# Tuning an antibody against a ribosomal protein domain

A lone phenylalanine stands out in this binding site, on a helix that also carries two lysines. The target is an eL8/eL30/eS12/Gadd45 domain-containing ribosomal protein from Lactobacillales, and the binder is an antibody Fv. Nothing here is measured in a lab: every structure is predicted, and each outcome reflects how a model judges the interface.

Target: MSKYVKYLQLMGLAQRAGKLLSGTEGVMKALRSGQVRLVIAAEDLSESARRNLEAKCQQANVAFMQLATSEEISQALGKKRSVLALTDQGFAKSFLKSKGHTTMQ

Starting antibody: VH: QVQLVQSGAEVKKPGASVKVSCKASGYDLTYLYIHWVRQAPGQGLEWIGEFDVFFGDVNYNEKFKSKATMTVDTSTNTAYMELSSLRSEDTAVYYCASSPIPGEGTGMAYWGQGTLVTVSS VL: DIQMTQSPSSLSASVGDRVTITCSASSSVNYLYWYQQKPGKAPKLLIYDASNLASGVPSRFSGSGSGTDYTFTISSLQPEDIATYYCQQDNLDSYTFGQGTKVEIK

In silico complex, binder last:
């Protein structure tokens, strides 16, 4: 079982709700306009791309995290993506607050 | 629109327990944060804890960790809070509140009507 | 834990007056909210993320601030604004309400 199953489900939900932007160019544009609450990048993003993206998030005072592979993210969103942005506080909060989440028994 | 309807007022003796219910309608409980907040007579608001239903995480205010137990039943779309070892100082109105659905849930946007719990000998 | 201190504890003002309430945090907070509570009623969210009006909230209410210092303003006090107002912080780990500010009409 992927340890990211609930995160990936949440990405799909955020996209259907119109609260997720994806793709590096779109995310960079949204960061400049102040729309972004959280940036998520794939764990397999190249080191130079990660450093550039993380620096832009820091300049914009926007949280940055990495989770899942580009393939897993792409399957969750239904298109080839390795970078996404959440534009909604509620969704961003859910990703950021996740700690040790497992199936409850 | 999320609606939260709480169970009715309770009168309890010191040492007893009470379980307050909070039934959500208009939205699936799974996609809510459920908060419990109390207000003693003439006093301010006091946060008891938060249930992140989607991830199944419970986060208590340290003051209430040994007093309150929060649970959910997603099959009935209902959240619960049980208060144990009641004392007179636990007399208060207890609210459930929600940060409903990601995308619309910022702050405690929806509140139940409150449940008065009176603890007296 | 983050402590939230509101000032003043109470105030009395005339209809049409500008009312200002401050909320000071013991350390920087992630998200700040303002609530209105009328006697016998549940609180009502007015302002989220420091400065955004909740749906259906009149434009005479506003909020500003960042870090540790936040301000809530009623630009022209109306009779229906008699209530207690609370700030509340969300640091993703815990929630803390201020002690409340009771607003009355002279």
């Amino acid at each position: 079982m992927s340890k990211y199953v609930k995160y990936l489900q949440l990405m799909g939900l955020a996209q259907r709700a119109g609260k997720l932007l994806s793709g590096t160019e779109g995310v960079m544009k949204a960061l400049r306009s102040g729309q972004v609450r959280l940036v998520i990048a794939a764990e397999d993003l190249s080191e130079s791309a990660r450093r550039n993206l993380e620096a832009k998030c820091q300049q914009a005072n926007v949280a940055f995290m990495q989770l899942a592979t580009s393939e897993e993210i792409s399957q969750a969103l239904g298109k080839k993506r390795s970078v996404l942005a959440l534009t909604d506080q509620g969704f961003a909060k859910s990703f950021l607050k996740s700690k040790g989440h497992t199936t409850m028994q | 629109q999320v609606q939260l309807v709480q169970s009715g007022a309770e009168v309890k003796k010191p040492g007893a327990s009470v379980k307050v219910s909070c039934k959500a309608s208009g939205y699936d409980l799974t996609y809510l944060y459920i908060h419990w907040v109390r207000q003693a007579p003439g006093q301010g608001l006091e946060w008891i804890g938060e249930f992140d239903v989607f991830f199944g995480d419970v986060n208590y205010n340290e003051k209430f960790k040994s007093k309150a137990t929060m649970t959910v039943d997603t099959s009935t779309n209902t959240a619960y809070m049980e208060l144990s070892s009641l004392r007179s100082e636990d007399t208060a109105v207890y609210y459930c509140a929600s940060s409903p659905i990601p995308g619309e849930g910022t702050g405690m946007a929806y509140w139940g009507q409150g449940t008065l719990v009176t603890v007296s000998s | 834990d983050i402590q939230m201190t509101q000032s003043p504890s109470s105030l009395s003002a005339s209809v049409g007056d500008r009312v200002t309430i401050t909320c000071s945090a013991s350390s920087s907070v992630n998200y700040l909210y303002w609530y209105q509570q009328k006697p016998g009623k549940a609180p009502k969210l007015l302002i989220y993320d420091a400065s955004n009006l909740a749906s259906g909230v009149p434009s005479r209410f506003s909020g500003s601030g960042s870090g540790t210092d936040y301000t809530f303003t009623i630009s022209s006090l109306q009779p229906e604004d008699i209530a207690t107002y609370y700030c509340q912080q969300d640091n993703l780990d815990s929630y803390t309400f201020g002690q409340g500010t009771k607003v009355e009409i002279k």

H: and L: mark heavy- and light-chain residues, and target residues have no prefix. Numbering is sequential along each chain. Each round mutates the template, the best design so far.

That phenylalanine is F91, and it initially rests against H:P102. The lysines, K93 and K97, form salt bridges with L:D90 and H:E50. On another helix, H:F54 and H:F55 cover K6 and L10.

## Round 1: H:F54D, H:P102M

H:F54D with H:P102M gives a poorer predicted binder, so the template stays. The model cannot place this variant reliably. In CDR-H2, aspartate puts a charge where a ring covered L10, which is probably costly, while CDR-H3 loses the rigid proline beside F91.

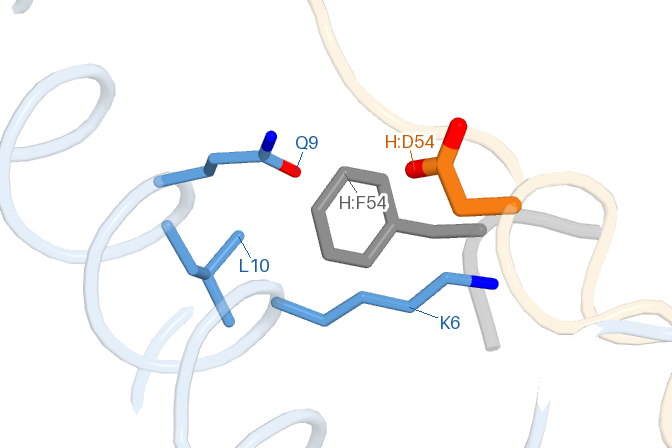
H:F54D near K6, Q9 and L10, overlaid on the template's pose, with the old side chain gray, the new one orange and target residues blue. Throughout, dashed lines are the polar contacts of just the one model drawn; some don't hold up in repeat predictions, and the text doesn't count them.

## Round 2: H:Y33T, H:F54L, L:D90P

With H:Y33T, H:F54L and L:D90P, the antibody is predicted to bind far more weakly, and its pose is uncertain. H:Y33 in CDR-H1 normally hydrogen-bonds to the S94 backbone and leans on K97, a long reach for threonine. Leucine offers L10 less surface, and proline cannot form a salt bridge with K93.

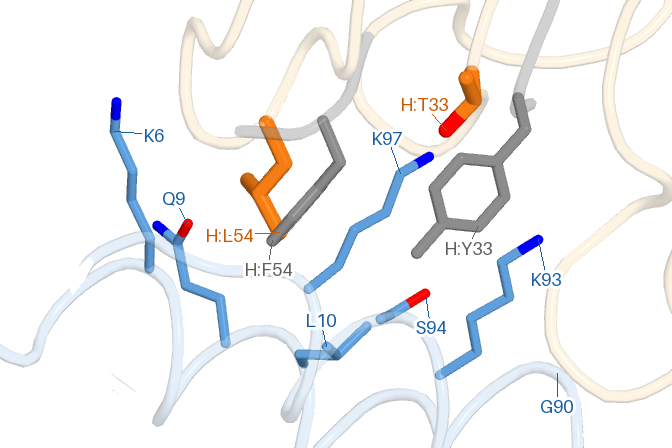
H:F54L and H:Y33T with K6, L10, S94 and K97.

## Round 3: H:F54Y, L:L92F, L:D93T

Combining H:F54Y, L:L92F and L:D93T makes a better predicted binder, which becomes the template. H:Y54 keeps the old ring's contacts and adds a hydrogen bond to the K6 backbone. In CDR-L3, L:F92 gives up a backbone hydrogen bond to K97 but now touches L96 as well as both lysines, whose long carbon stems suit a ring. L:T93 makes no lasting contact, and H:T106 gains a hydrogen bond to Q89. The credit cannot be divided.

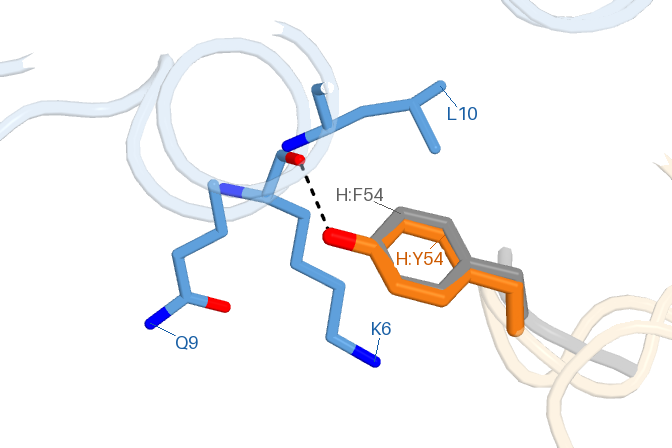
H:F54Y beside K6, Q9 and L10.

## Round 4: H:Y54F, H:P102E, L:T93S

The variant with H:Y54F, H:P102E and L:T93S is predicted to bind more tightly and takes over as template. H:E102 keeps the F91 contact and forms a salt bridge with K19, despite lying near the negative D88. Its CDR-H3 neighbours H:I101, H:E104 and H:T106 gain hydrogen bonds to S94, Q89 and K93, so removing the proline may let the loop settle. The hydroxyl on H:Y54 appears dispensable, and L:S93 stays clear of the target.

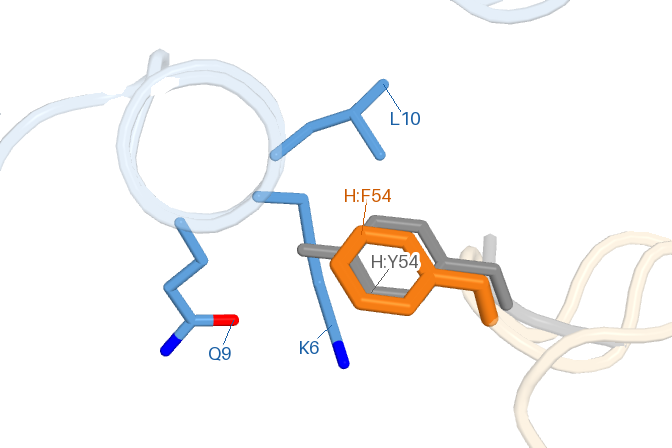
H:Y54F beside K6, Q9 and L10.

## Round 5: H:F55Y, H:E102Q, H:E104D

H:F55Y, H:E102Q and H:E104D yield a far poorer predicted binder and are dropped. H:Y55 loses touch with Y7 and L10, and neutral H:Q102 loses the K19 salt bridge. H:D104 no longer reaches R37 or Q89 but remains near D88, so the shorter acid seems to keep the repulsion without the reward.

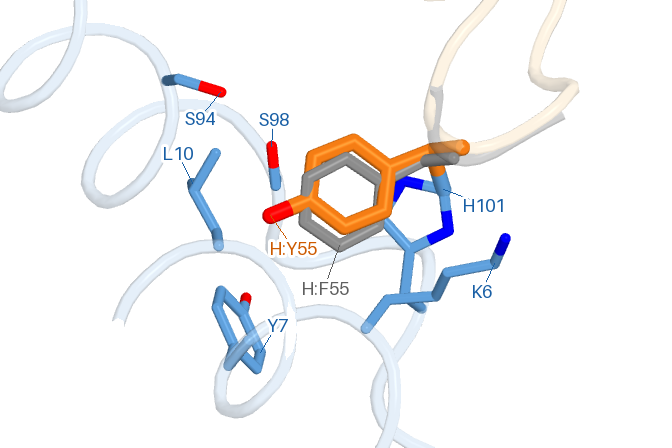
H:F55Y among K6, Y7, L10, S98 and H101.

## Round 6: H:Y33S, H:E104W, L:F92E

Carrying H:Y33S, H:E104W and L:F92E, the antibody is predicted to bind much more weakly, with no dependable pose. Serine is probably too short to span S94 and K97, and tryptophan forfeits the R37 salt bridge. L:E92 might suit the lysines but is a poor match for oily L96.

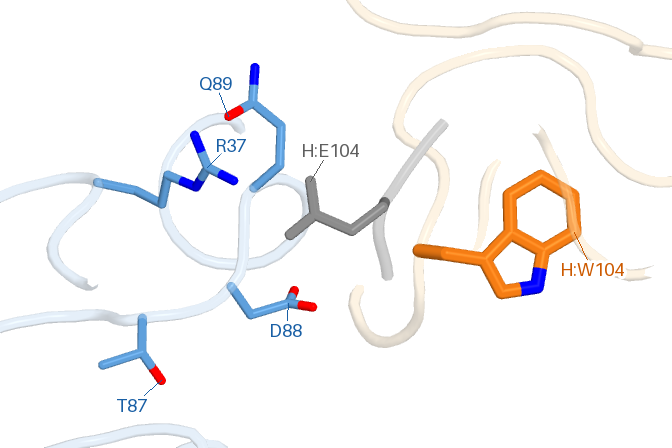
H:E104W near R37, D88 and Q89.

## Round 7: H:D57T, H:E102K

H:D57T plus H:E102K is a poorer predicted binder. H:D57 only grazes the target's H101, and threonine makes no lasting contact. H:K102 still touches F91 but cannot pair with the positive K19, making the charge reversal the likelier cause.

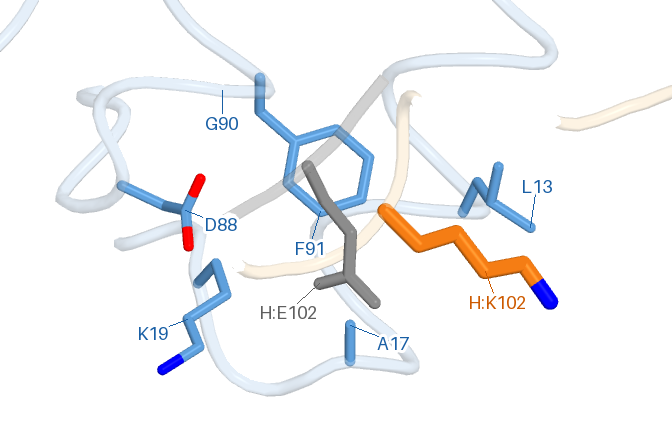
H:E102K near K19, D88 and F91.

## Round 8: H:G103K, L:D90H, L:F92W

After H:G103K, L:D90H and L:F92W, the design is predicted to bind far more weakly, and its placement is unclear. The backbone of H:G103 hydrogen-bonds to D88 and G90, a close approach that may leave no room for a side chain. Histidine also removes the acid facing K93, and tryptophan may crowd L96.

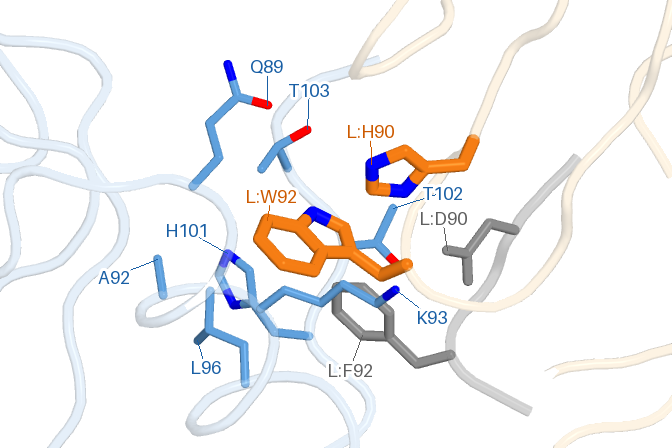
L:F92W and L:D90H near Q89, K93 and L96.

## Round 9: H:E102L, H:G105R, L:Y31D

A much poorer predicted binder results from H:E102L, H:G105R and L:Y31D. Without a trustworthy pose, only the template offers clues. Leucine cannot pair with K19, and aspartate removes a CDR-L1 ring that lies against K93. H:G105 has no lasting target contact, but arginine could distort its loop.

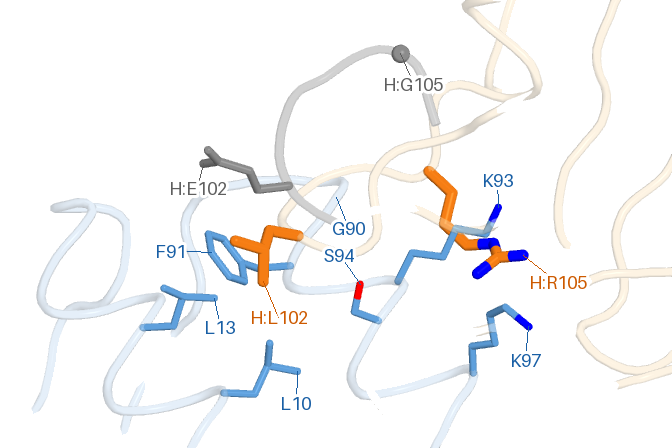
H:E102L and H:G105R overlaid on the template's pose, with L13, F91 and K93.

## Round 10: H:I101E, L:F92H

The pair H:I101E and L:F92H is predicted to bind far more weakly, and the model settles on no pose. H:I101 hydrogen-bonds to F91 and S94 through its backbone, which glutamate could also do, so a charge near L10 and L13 may be the trouble. Histidine also offers L96 a more polar ring.

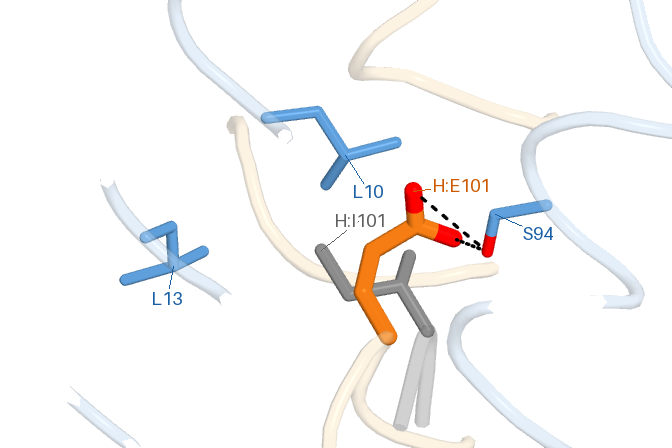
H:I101E near L10, L13 and S94.

## Round 11: H:G103L, H:T106S, L:Y48R

H:G103L, H:T106S and L:Y48R make a far poorer predicted binder that cannot be placed with confidence. Leucine adds bulk where the glycine hugs D88 and G90, and serine trims a side chain resting on Q89 and K93. The framework residue L:Y48 only brushes Q89.

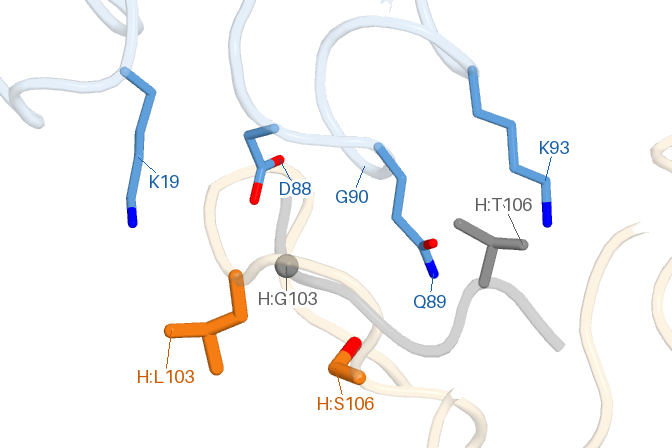
H:G103L and H:T106S near D88, Q89, G90 and K93.

## Round 12: H:I101T, L:Y48M

With H:I101T and L:Y48M, the antibody is predicted to bind much more weakly, and its pose is unresolved. The contacts do not explain this, since H:I101 binds through its backbone and L:Y48 hardly meets the target. Either side chain might help hold the loops in shape.

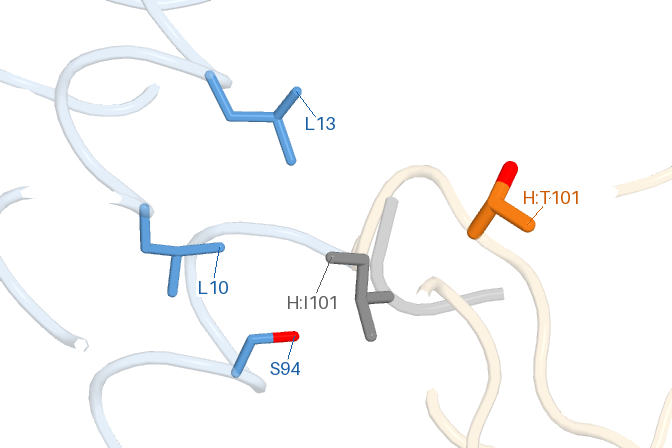
H:I101T overlaid on the template's pose, near L10, L13 and S94.

## Round 13: H:I101L, H:G103S, H:E104A

Together, H:I101L, H:G103S and H:E104A give a far poorer predicted binder. H:L101 touches L10 but loses the backbone bonds to F91 and S94, and H:S103 lets go of D88 and G90. H:A104 rests on G90 with no link to R37, and H:E102 loses K19. New hydrophobic contact apparently cannot replace the loop's polar network.

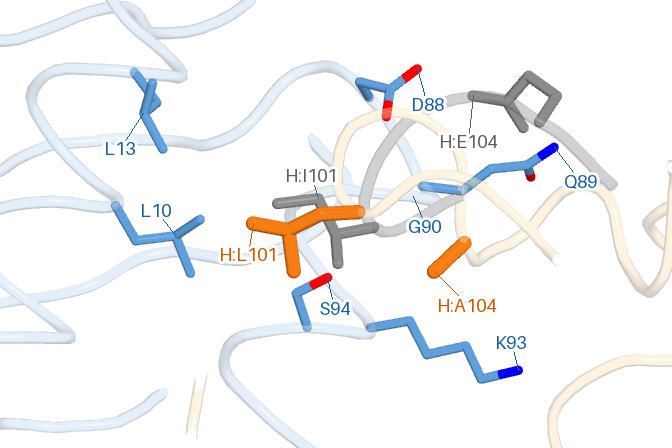
H:I101L and H:E104A with L10, Q89, G90 and S94.

## Round 14: H:F55Y, H:I101S, L:Y95L

The combination of H:F55Y, H:I101S and L:Y95L is predicted to bind far more weakly, with no credible pose. It adds a hydroxyl to the ring covering Y7 and L10, shrinks H:I101, and removes the CDR-L3 tyrosine that hydrogen-bonds to K97. Any of these could contribute.

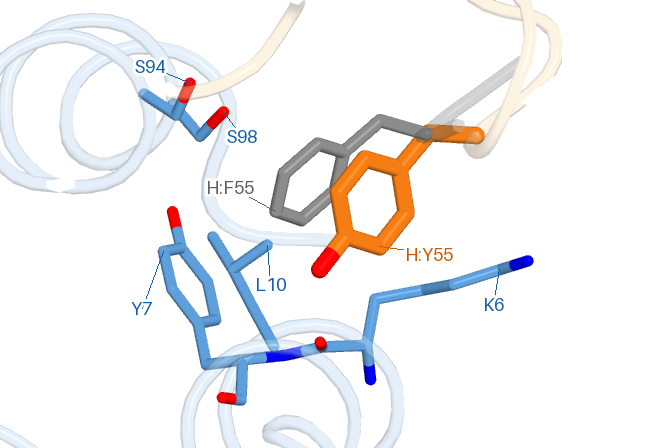
H:F55Y overlaid on the template's pose, near K6, Y7 and L10.

## Round 15: H:Y33F, L:D90N, L:F92M

H:Y33F, L:D90N and L:F92M produce a much poorer predicted binder whose pose is in doubt. Though conservative, these mutations remove the hydroxyl available to S94, the charge paired with K93 and the ring against L96.

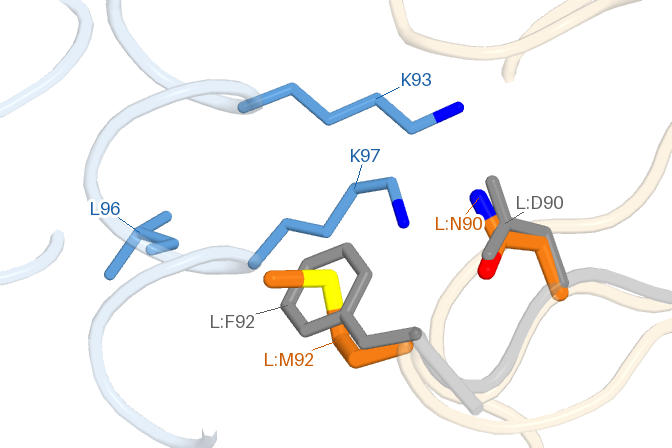
L:F92M and L:D90N overlaid on the template's pose, near K93, L96 and K97.

## Round 16: H:Y33R, H:M108F

With H:Y33R and H:M108F, the design is predicted to bind more tightly and becomes the template. H:R33 keeps a hydrogen bond to S94 and adds one to the G90 backbone, despite the positive K93 and K97 nearby. H:D52 now pairs with K97, perhaps offsetting that repulsion, while H:F54 reaches L13 and H:F55 reaches S94. The K19 salt bridge is lost, as are the backbone bonds from H:I101 to S94 and H:T106 to K93. H:F108 has no lasting target contact, so any effect is probably indirect.

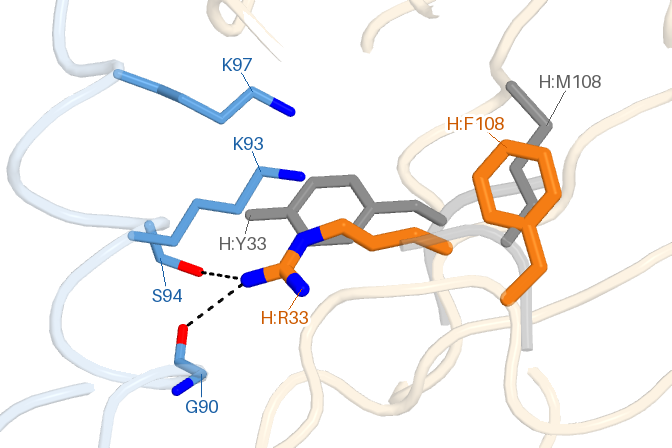
H:Y33R and H:M108F with G90, K93, S94 and K97.

## Round 17: H:R33Y, L:Y33F

H:R33Y with L:Y33F is a poorer predicted binder, so the template stays. H:Y33 regains contact with K97 but lacks the G90 bond, and the CDR-H2 rings lose L13 and S94. Neither L:Y33 nor L:F33 has a lasting target contact. This points to a benefit from the arginine, without isolating it.

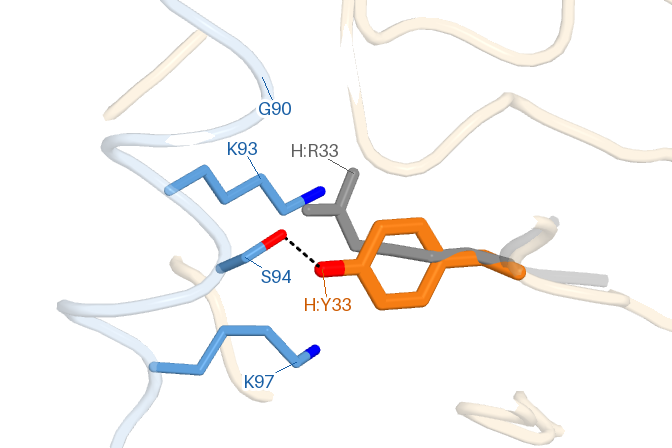
H:R33Y with G90, K93, S94 and K97.

## What the target wants

The best design comes from round 16 and is a far better predicted binder than the start, with a confidently modelled interface. It carries H:Y33R, H:P102E, H:M108F, L:L92F and L:D93S.

Final antibody: VH: QVQLVQSGAEVKKPGASVKVSCKASGYDLTYLRIHWVRQAPGQGLEWIGEFDVFFGDVNYNEKFKSKATMTVDTSTNTAYMELSSLRSEDTAVYYCASSPIEGEGTGFAYWGQGTLVTVSS VL: DIQMTQSPSSLSASVGDRVTITCSASSSVNYLYWYQQKPGKAPKLLIYDASNLASGVPSRFSGSGSGTDYTFTISSLQPEDIATYYCQQDNFSSYTFGQGTKVEIK

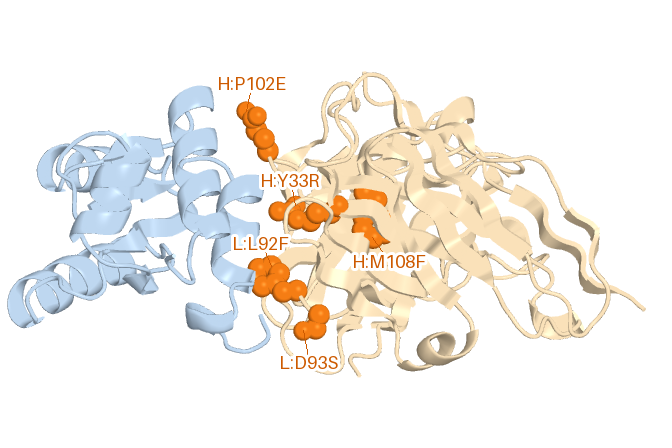
The final complex, with the target pale blue, the antibody pale orange and side chains that differ from the start as orange spheres.

Mutations always come in groups here, so single-position preferences are inferences. The predictions favor rings over the hydrophobic patches: phenylalanine or tyrosine at H:F54, and phenylalanine at H:F55 and L:F92, covering L10, L13 and L96. They favor acids facing the basic residues, with H:E50 and H:D52 at K97, L:D90 at K93 and a full-length H:E104 at R37. A long hydrogen-bond donor, H:R33, suits G90 and S94.

In CDR-H3, the predictions favor H:I101 and H:G103, whose backbones bind D88, G90 and F91, with H:E102 against F91 even when its K19 salt bridge is absent. They weigh against adding a side chain at H:G103, replacing H:I101, shrinking residue 33 of the heavy chain, or stripping the charge from H:E104 or L:D90.